Designing a minibinder against bleomycin resistance protein

A tyrosine on a loop of the bacterial bleomycin resistance protein offers a binder both an aromatic ring and a hydrogen-bonding hydroxyl. We approach the surface around it with an 88-residue minibinder.

The target sequence is: MVKFLGAVPVLTAVDVPANVSFWVDTLGFEKDFGDRDFAGVRRGDIRLHISRTEHQIVADNTSAWIEVTDPDALHEEWARAVSTDYADTSGPAMTPVGESPAGREFAVRDPAGNCVHFTAGE

The starting binder is: MIKEISEEEYRKIIYANQANARFAYVPSPDDVDYLLSEVPEKDREEIIKVMKENGYESAFAAILENGDVLVVLIDEDDEPYFFIIKAN

Predicted complex (target, then binder):
């Protein structure tokens, strides 16, 4: 019987190395592999890919959802380094933790413009 | 009524709203009615008309929580043009 072990969201970036640096240095991921065109980062059992695009609008329209056991604790970890003013479009930011149909969640906009949700999972 | 906006204005609006937006990629004008069915018919007709009249091949659409629709129309050379349709 084939077991499905997970999924790997693909984010996009005009500047892949710069976006990798944010995920690694600010959000505490580790770089698995990568160059200027394609990279992988991971934290715990979650992997993400970051693919280069020539068109900023691709990143602006890219979203992903990641399940975490405790979105509130994660948000607290990141609040020291990531702006909580999501309306300030000059850089990376995150929303407050709030309620959604799937449970508690917040979203992070990375430097590339991707919107990644971190939602309570089981 | 569709209105052209600058890339700077588009990004300001999209970044402020992306956490609550619904995104769709529309590969051709023929897919507008199917993929943007929640957008009012008159606005879908206008998007189709603009795409066909100006040679736009595809679109990125973001339907914002307040009902506004951001549309990036892509031409044959992959150049983006930025538009907004206000809900009211």
């Amino acid at each position: 019987m084939v077991k499905f072990l997970g999924a790997v969201p693909v984010l996009t970036a005009v500047d892949v190395p710069a976006n990798v640096s944010f995920w690694v240095d600010t959000l505490g991921f580790e770089k698995d592999f990568g160059d200027r065109d394609f990279a992988g980062v991971r934290r715990g059992d979650i992997r993400l890919h970051i693919s280069r695009t020539e068109h900023q609008i691709v990143a602006d329209n890219t979203s992903a959802w990641i399940e975490v056991t405790d979105p509130d604790a994660l948000h607290e970890e990141w609040a020291r380094a990531v702006s909580t003013d999501y309306a300030d479009t000059s850089g990376p930011a995150m929303t407050p933790v709030g309620e959604s149909p799937a449970g508690r969640e917040f979203a992070v906009r990375d430097p590339a413009g991707n919107c990644v949700h971190f939602t309570a999972g089981e | 009524m569709i209105k052209e906006i600058s890339e700077e204005e588009y990004r300001k609006i999209i970044y402020a709203n992306q956490a609550n937006a619904r995104f769709a990629y529309v590969p051709s004008p023929d897919d507008v009615d199917y993929l943007l069915s929640e957008v009012p018919e008159k606005d879908r007709e206008e998007i189709i008309k603009v795409m066909k009249e100006n040679g736009y091949e595809s679109a990125f659409a973001a339907i914002l929580e307040n009902g506004d629709v951001l549309v990036v129309l892509i031409d044959e050379d992959d150049e983006p043009y930025f538009f907004i349709i206000k809900a009211n």

Every structure and outcome here comes from computation, and nothing has been measured in a lab.

That tyrosine, Y86, shares the site with the target's strand residues R109 and C115 and a helical stretch bearing Q56, I57, D60 and N61. The binder meets them with its first helix, the following loop and its sheet. Each mutant is made from, and compared with, the incumbent, the best design so far.

What does F83Y do, adding a hydroxyl to a residue of the binder's fourth strand that has no lasting contact with the target? The prediction hardly moves. The tyrosine finds no partner either, and the starting design stays.

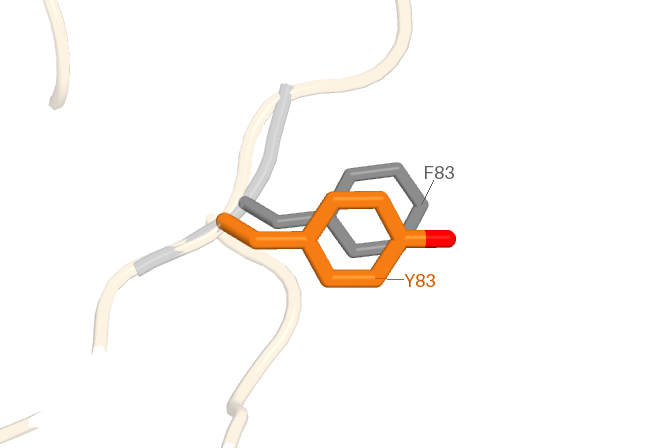
F83Y is shown with the old side chain gray and the new one orange, while target residues, otherwise blue, are too distant to appear. In every panel, a dashed line is a polar contact in that particular model; only those that persist from model to model count as bonds in the text.

Binder loop residue Q18 hydrogen-bonds to target Y86 and the G113 backbone, and lies against Y86, R109 and C115, so how does Q18M fare? It comes out far ahead in the prediction and becomes the incumbent. Methionine gives up both hydrogen bonds but still touches R109 and C115. Perhaps those bonds do not repay the cost of stripping water from glutamine's amide.

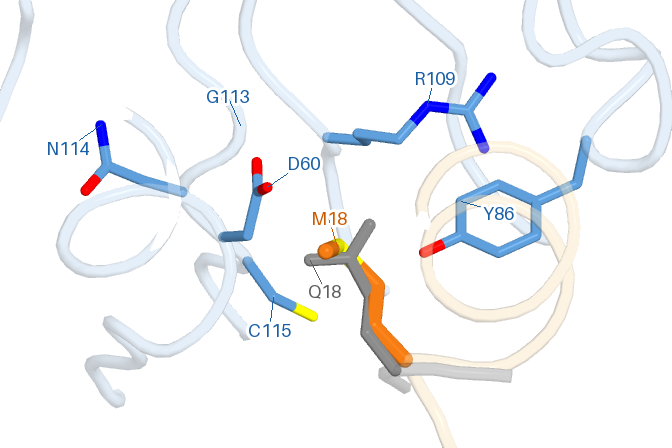
Q18M appears among target D60, Y86, R109, G113 and C115.

In the binder's first helix, Y15 hydrogen-bonds to target Q56 and D60, rests against D60, T89, R109 and G113, and bonds to R109 through its backbone. What follows from Y15R? It is expected to hurt badly. Arginine keeps the T89 and R109 contacts but loses the rest, which plausibly explains the drop. New contacts from binder R11 to target Q56, and from binder I14 and M18 to D60, do not compensate.

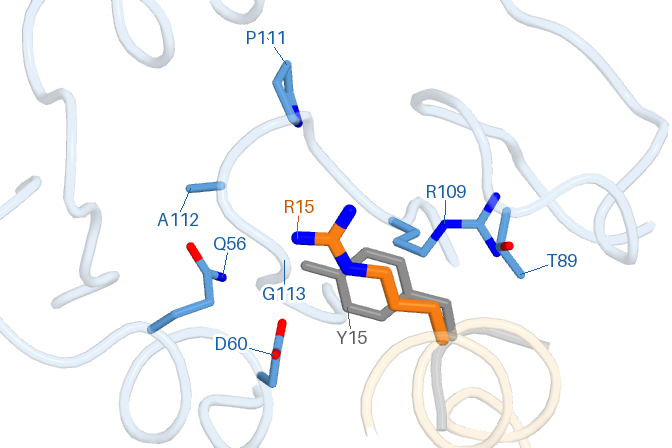
Y15R is drawn with target Q56, D60, T89, R109 and G113.

How about R11E/F60V/D78I, where binder R11 forms a salt bridge with target D60, F60 covers I57 and N61, and D78 grazes H55? The calculation strongly disfavors it. Glutamate puts a negative charge beside D60, valine reaches only N61, and isoleucine holds nothing, though binder I14 gains contact with D60. Repulsion and the loss of hydrophobic cover are both likely costs, and we cannot separate them.

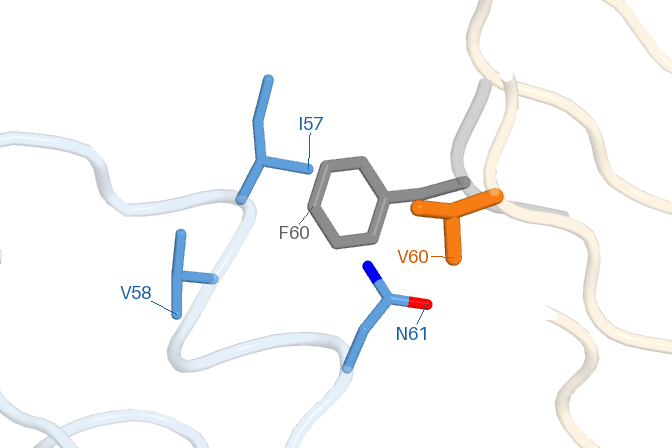
F60V faces target I57, V58 and N61.

Binder Y10 hydrogen-bonds to target N61, K12 brushes T89, and A19 sits against Y86. Where does Y10F/K12L/A19M land? Far behind in the prediction, with no reliable placement on the target from which to read contacts. The missing hydroxyl at 10 or the added bulk at 19 might be responsible.

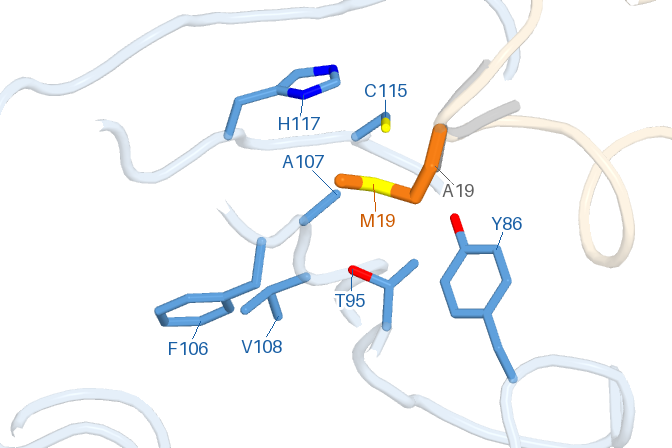
A19M is laid onto the earlier design's pose, near target Y86, A107, C115 and H117.

What of Y15R/M18S/V26I, which replaces the binder's tyrosine bonded to Q56 and D60, its methionine against R109 and C115, and a first-strand valine outside the interface? The calculation favors it, and all three mutations pass into the incumbent. S18 hydrogen-bonds to target Y86 and touches C115. R15 lies along T89 and R109 and keeps the backbone bond, despite the like charge of R109, while binder R11 and I14 pick up Q56 and D60, respectively. Since Y15R alone fares so poorly, its companions make the difference, more probably the serine, which is at the interface.

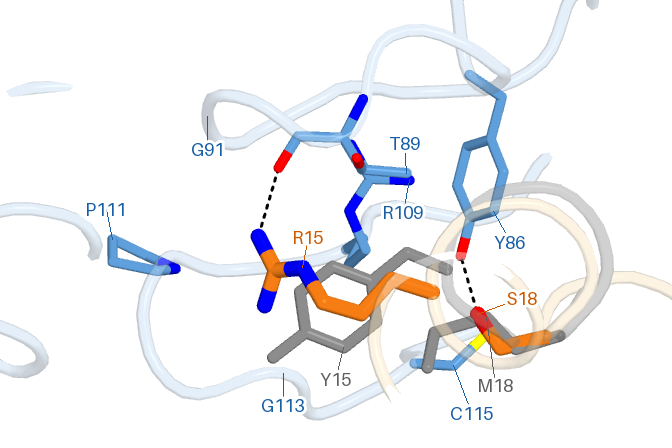
Y15R and M18S are shown with target Y86, T89, R109 and C115.

Does it matter if F23L removes the ring from a binder first-strand residue that leans on target N61? The prediction is about level, and the incumbent stays. Leucine touches N61 too, so an aromatic ring seems unnecessary here.

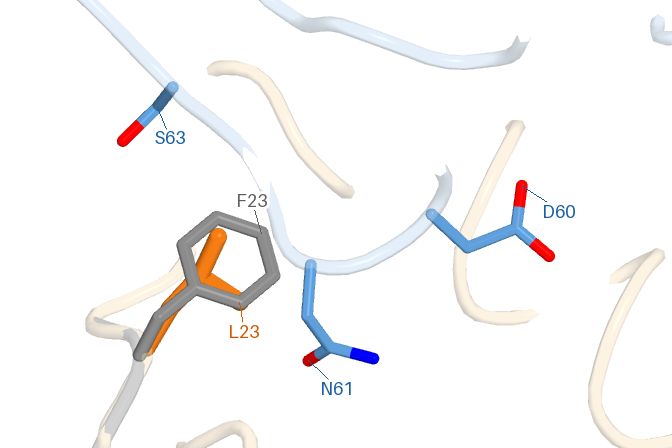
F23L sits beside target D60, N61 and S63.

Binder S18 bonds to target Y86 and touches C115, so what happens when S18Y puts its hydroxyl on a ring? The mutation is expected to hurt greatly, and the binder no longer docks with any certainty. Glutamine, methionine and serine can all be placed here, which suggests that a broad, rigid ring lacks room.

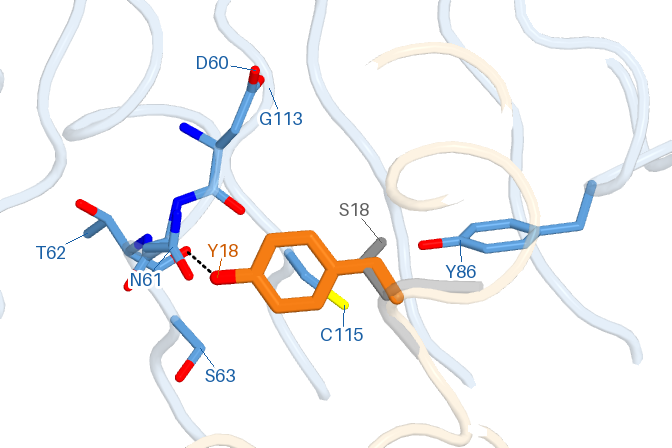
S18Y is seen with target D60, N61, S63, Y86 and C115.

And N20H/F23L, which pairs a binder loop residue lacking any stable contact with the one on target N61? It ties, roughly, in the calculation. Histidine stays uninvolved and leucine keeps N61. Binder V72 loses its contact with target I57 at no apparent cost.

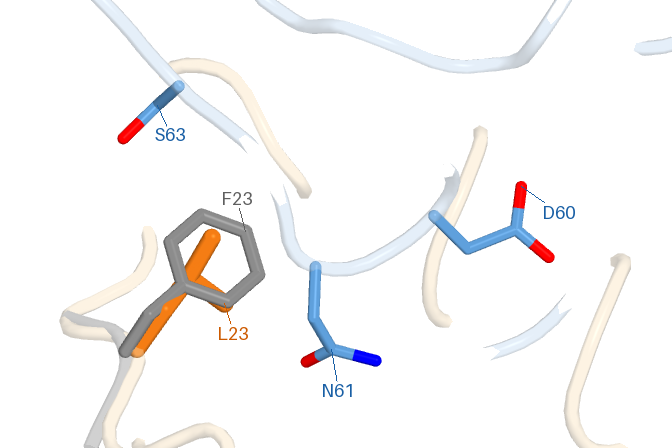
The F23L mutation of this pair appears with target D60, N61 and S63.

What can L35A/Y56F/K86R do, from the binder's second helix and two loops, where none of the old residues engages the target? Its predicted effect is negligible. The new residues also stay clear of the target, and binder V72 again parts from I57.

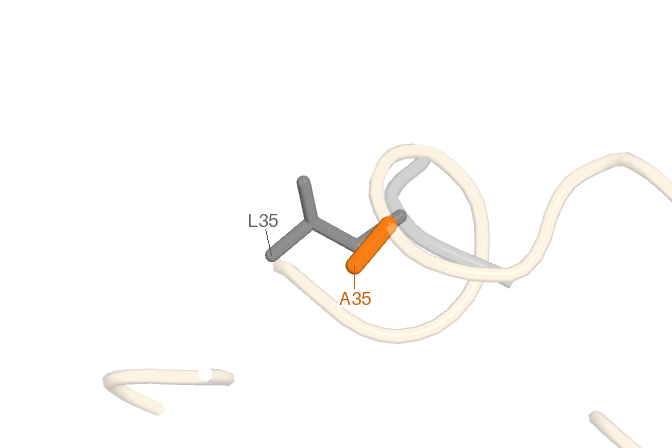
L35A is shown with no target residue near enough to draw.

Is the answer different for K86R alone, on a binder lysine outside the interface? No, the calculation is again indifferent. Arginine keeps the positive charge and gains no partner.

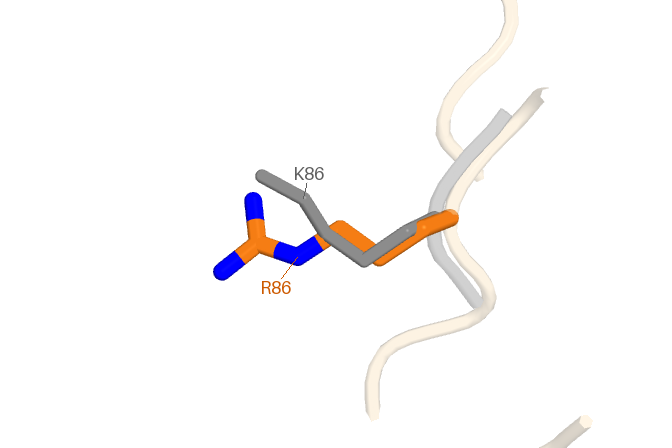
Binder mutation K86R has no target residue within drawing range.

How does F23L/E53D/F83Y compare, given that binder F23 touches target N61, while third-helix E53 and strand residue F83 have no steady partners? It comes out behind in the prediction. L23 keeps N61, D53 and Y83 stay unengaged, and binder F60 and P80 even gain target V58 and I57, respectively. The contacts do not explain the loss. Suspicion falls on E53D, as the other two have each been neutral alone.

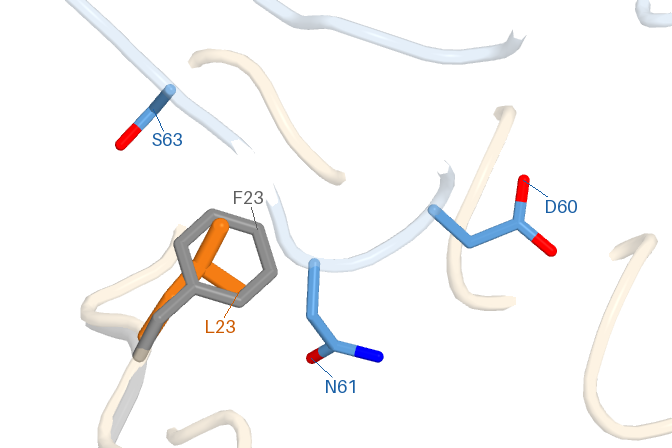
F23L from this triple mutant is drawn with target D60, N61 and S63.

What about K42E/E53D, both in the binder's third helix and out of contact with the target? This pair is disfavored by the calculation, although neither new residue reaches the interface. Aspartate suits helices less well than glutamate, which could account for both E53D mutants, but the charge reversal at 42 may also contribute.

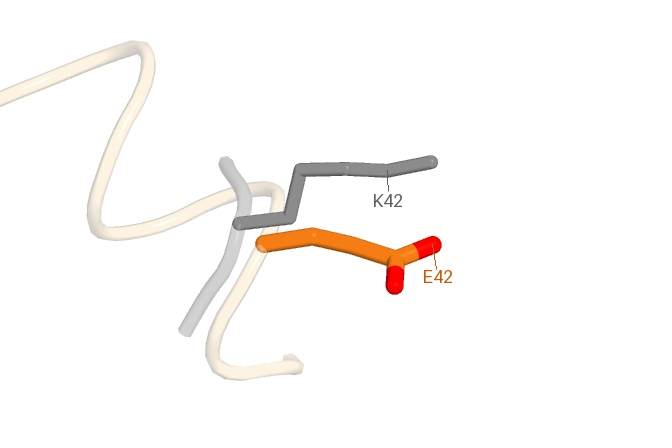
K42E appears without any nearby target residue.

Binder R15 lies along target T89 and R109, and A16 only skims Y86, A87, T89 and R109. What does R15F/A16L bring? A large setback in the prediction. Phenylalanine keeps the arginine's contacts and adds G113, while leucine meets A87. The alanine may occupy a gap too narrow for leucine, though the loss of a polar group at 15 could matter too.

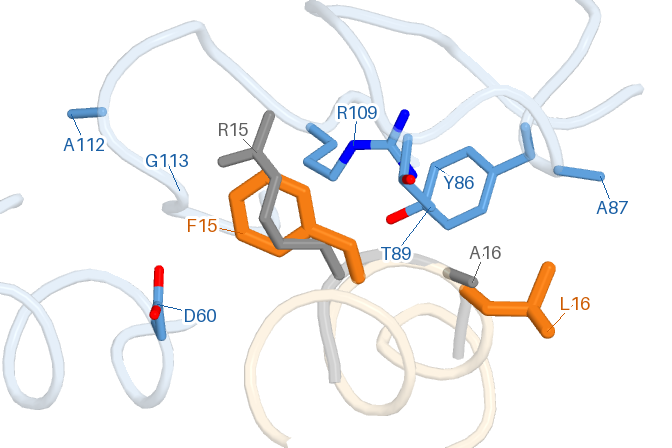
R15F and A16L are shown among target Y86, A87, T89, R109 and G113.

Would P40K, replacing a binder loop proline that makes no regular target contact, change anything? It is expected neither to help nor to hurt. Lysine also stays off the target, and the loop apparently tolerates the added flexibility.

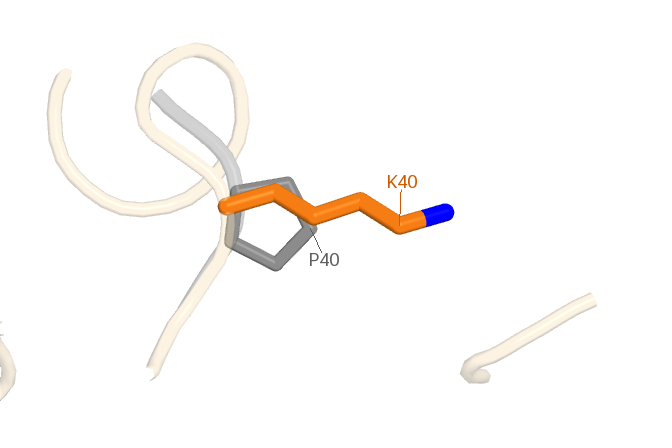
P40K is pictured with no target residue close by.

Where does A16K/A19G/F82Y fall, when binder A16 skims the target's Y86 loop, A19 touches Y86 itself, and F82 rests on I57? It is heavily disfavored by the calculation. Lysine meets A87, glycine makes a backbone hydrogen bond to Y86 in place of the methyl contact, and Y82 lets go of I57. Crowding at 16 and the loss of two nonpolar contacts are all plausible causes.

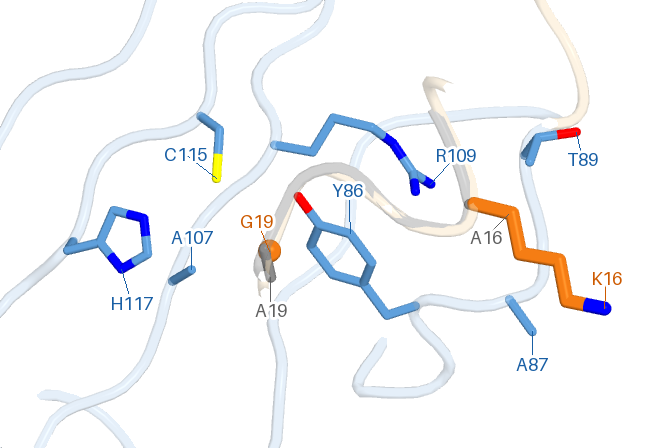
A19G and A16K appear with target Y86, A87, T89 and R109.

What if A19T/F60S puts hydroxyls in place of the binder's alanine on Y86 and its second-strand ring on I57 and N61? The mutant trails far behind in the prediction. Threonine keeps Y86 and adds target A107, but serine scarcely reaches I57, which binder Y10 now touches. Both mutants that shrink F60 do badly, suggesting that its ring matters, although neither tests it alone.

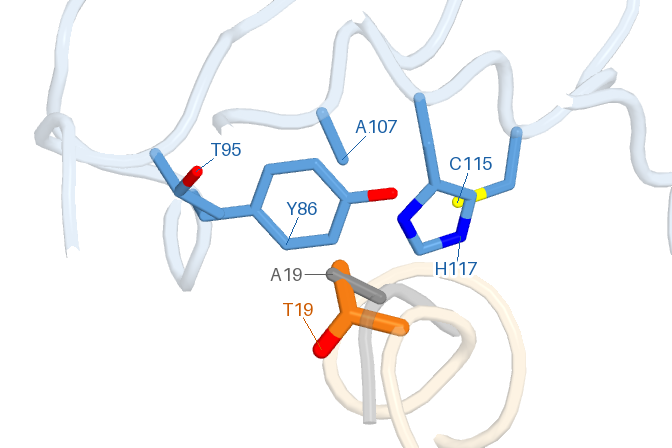
A19T is surrounded by target Y86, T95, A107, C115 and H117.

How does R15Y/A16F/F23L do, changing the binder's arginine on T89 and R109, the lightly touching alanine next to it, and the ring on N61? It is expected to hurt severely. Y15 recovers its hydrogen bonds to Q56 and D60, F16 meets A87 and L23 keeps N61, while binder I14 loses D60. Every mutant enlarging A16 has fallen far behind, so crowding there is the likeliest reading, though other mutations always accompany it.

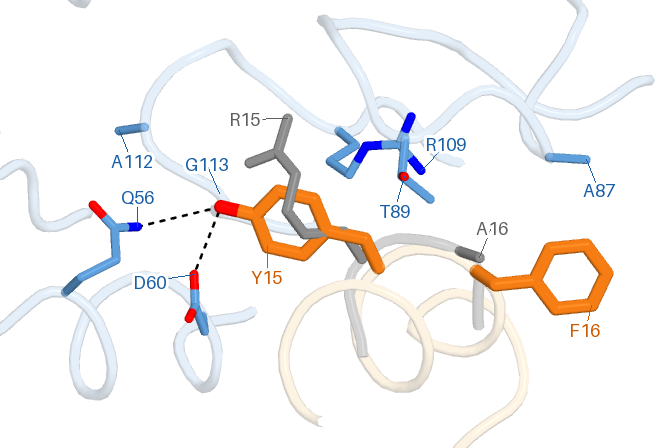
R15Y and A16F are drawn with target Q56, D60, A87, T89 and R109.

And what of F23L/V72A, which trims the binder's residue on N61 and its third-strand valine against I57? It comes out ahead in the prediction and becomes the incumbent. Leucine holds N61, while alanine has no lasting target contact. Because F23L alone is neutral, the gain points to V72A, at least alongside leucine. A lost contact does not explain it, but a smaller side chain may let the sheet settle differently around I57.

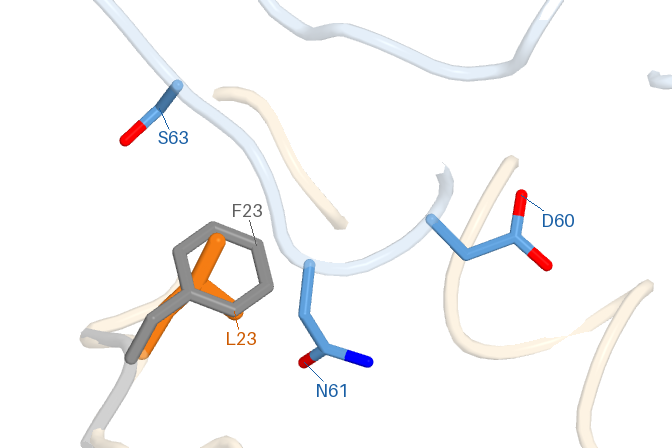
F23L from this double mutant lies near target D60, N61 and S63.

This mutant is the best design overall, far ahead of the start in the prediction, and it carries Y15R/Q18S/F23L/V26I/V72A.

Its sequence is: MIKEISEEEYRKIIRANSANARLAYIPSPDDVDYLLSEVPEKDREEIIKVMKENGYESAFAAILENGDVLVALIDEDDEPYFFIIKAN

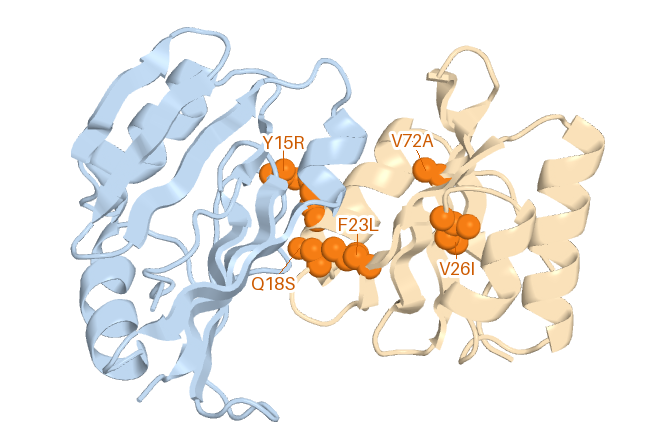
The final complex shows the target in pale blue and the binder in pale orange, with side chains that differ from the start as orange spheres.

So what does this target want from a binder? At its helical stretch, the predictions favor hydrophobic cover for I57, supplied by binder F60, F82 and P80, with a small alanine at 72. Target N61 takes a hydrogen bond from binder Y10 and accepts leucine or phenylalanine at 23. Target D60 pairs with a positive charge at binder position 11, with I14 alongside.

Around target Y86, the predictions favor small binder residues: alanine at 16 and 19, and a serine at 18 that bonds to the tyrosine and touches C115. Binder position 15 supplies a long side chain along T89 and R109. In the best design its arginine also bonds to the T89 backbone, but that arginine is favored only in the company of S18 and I26.

The calculation argues directly against tyrosine at binder position 18. With less certainty, since these mutations come in groups, it argues against bulk at 16 or 19, a negative charge at 11, small or more polar replacements for F60 and F82, and aspartate at 53 in the third helix.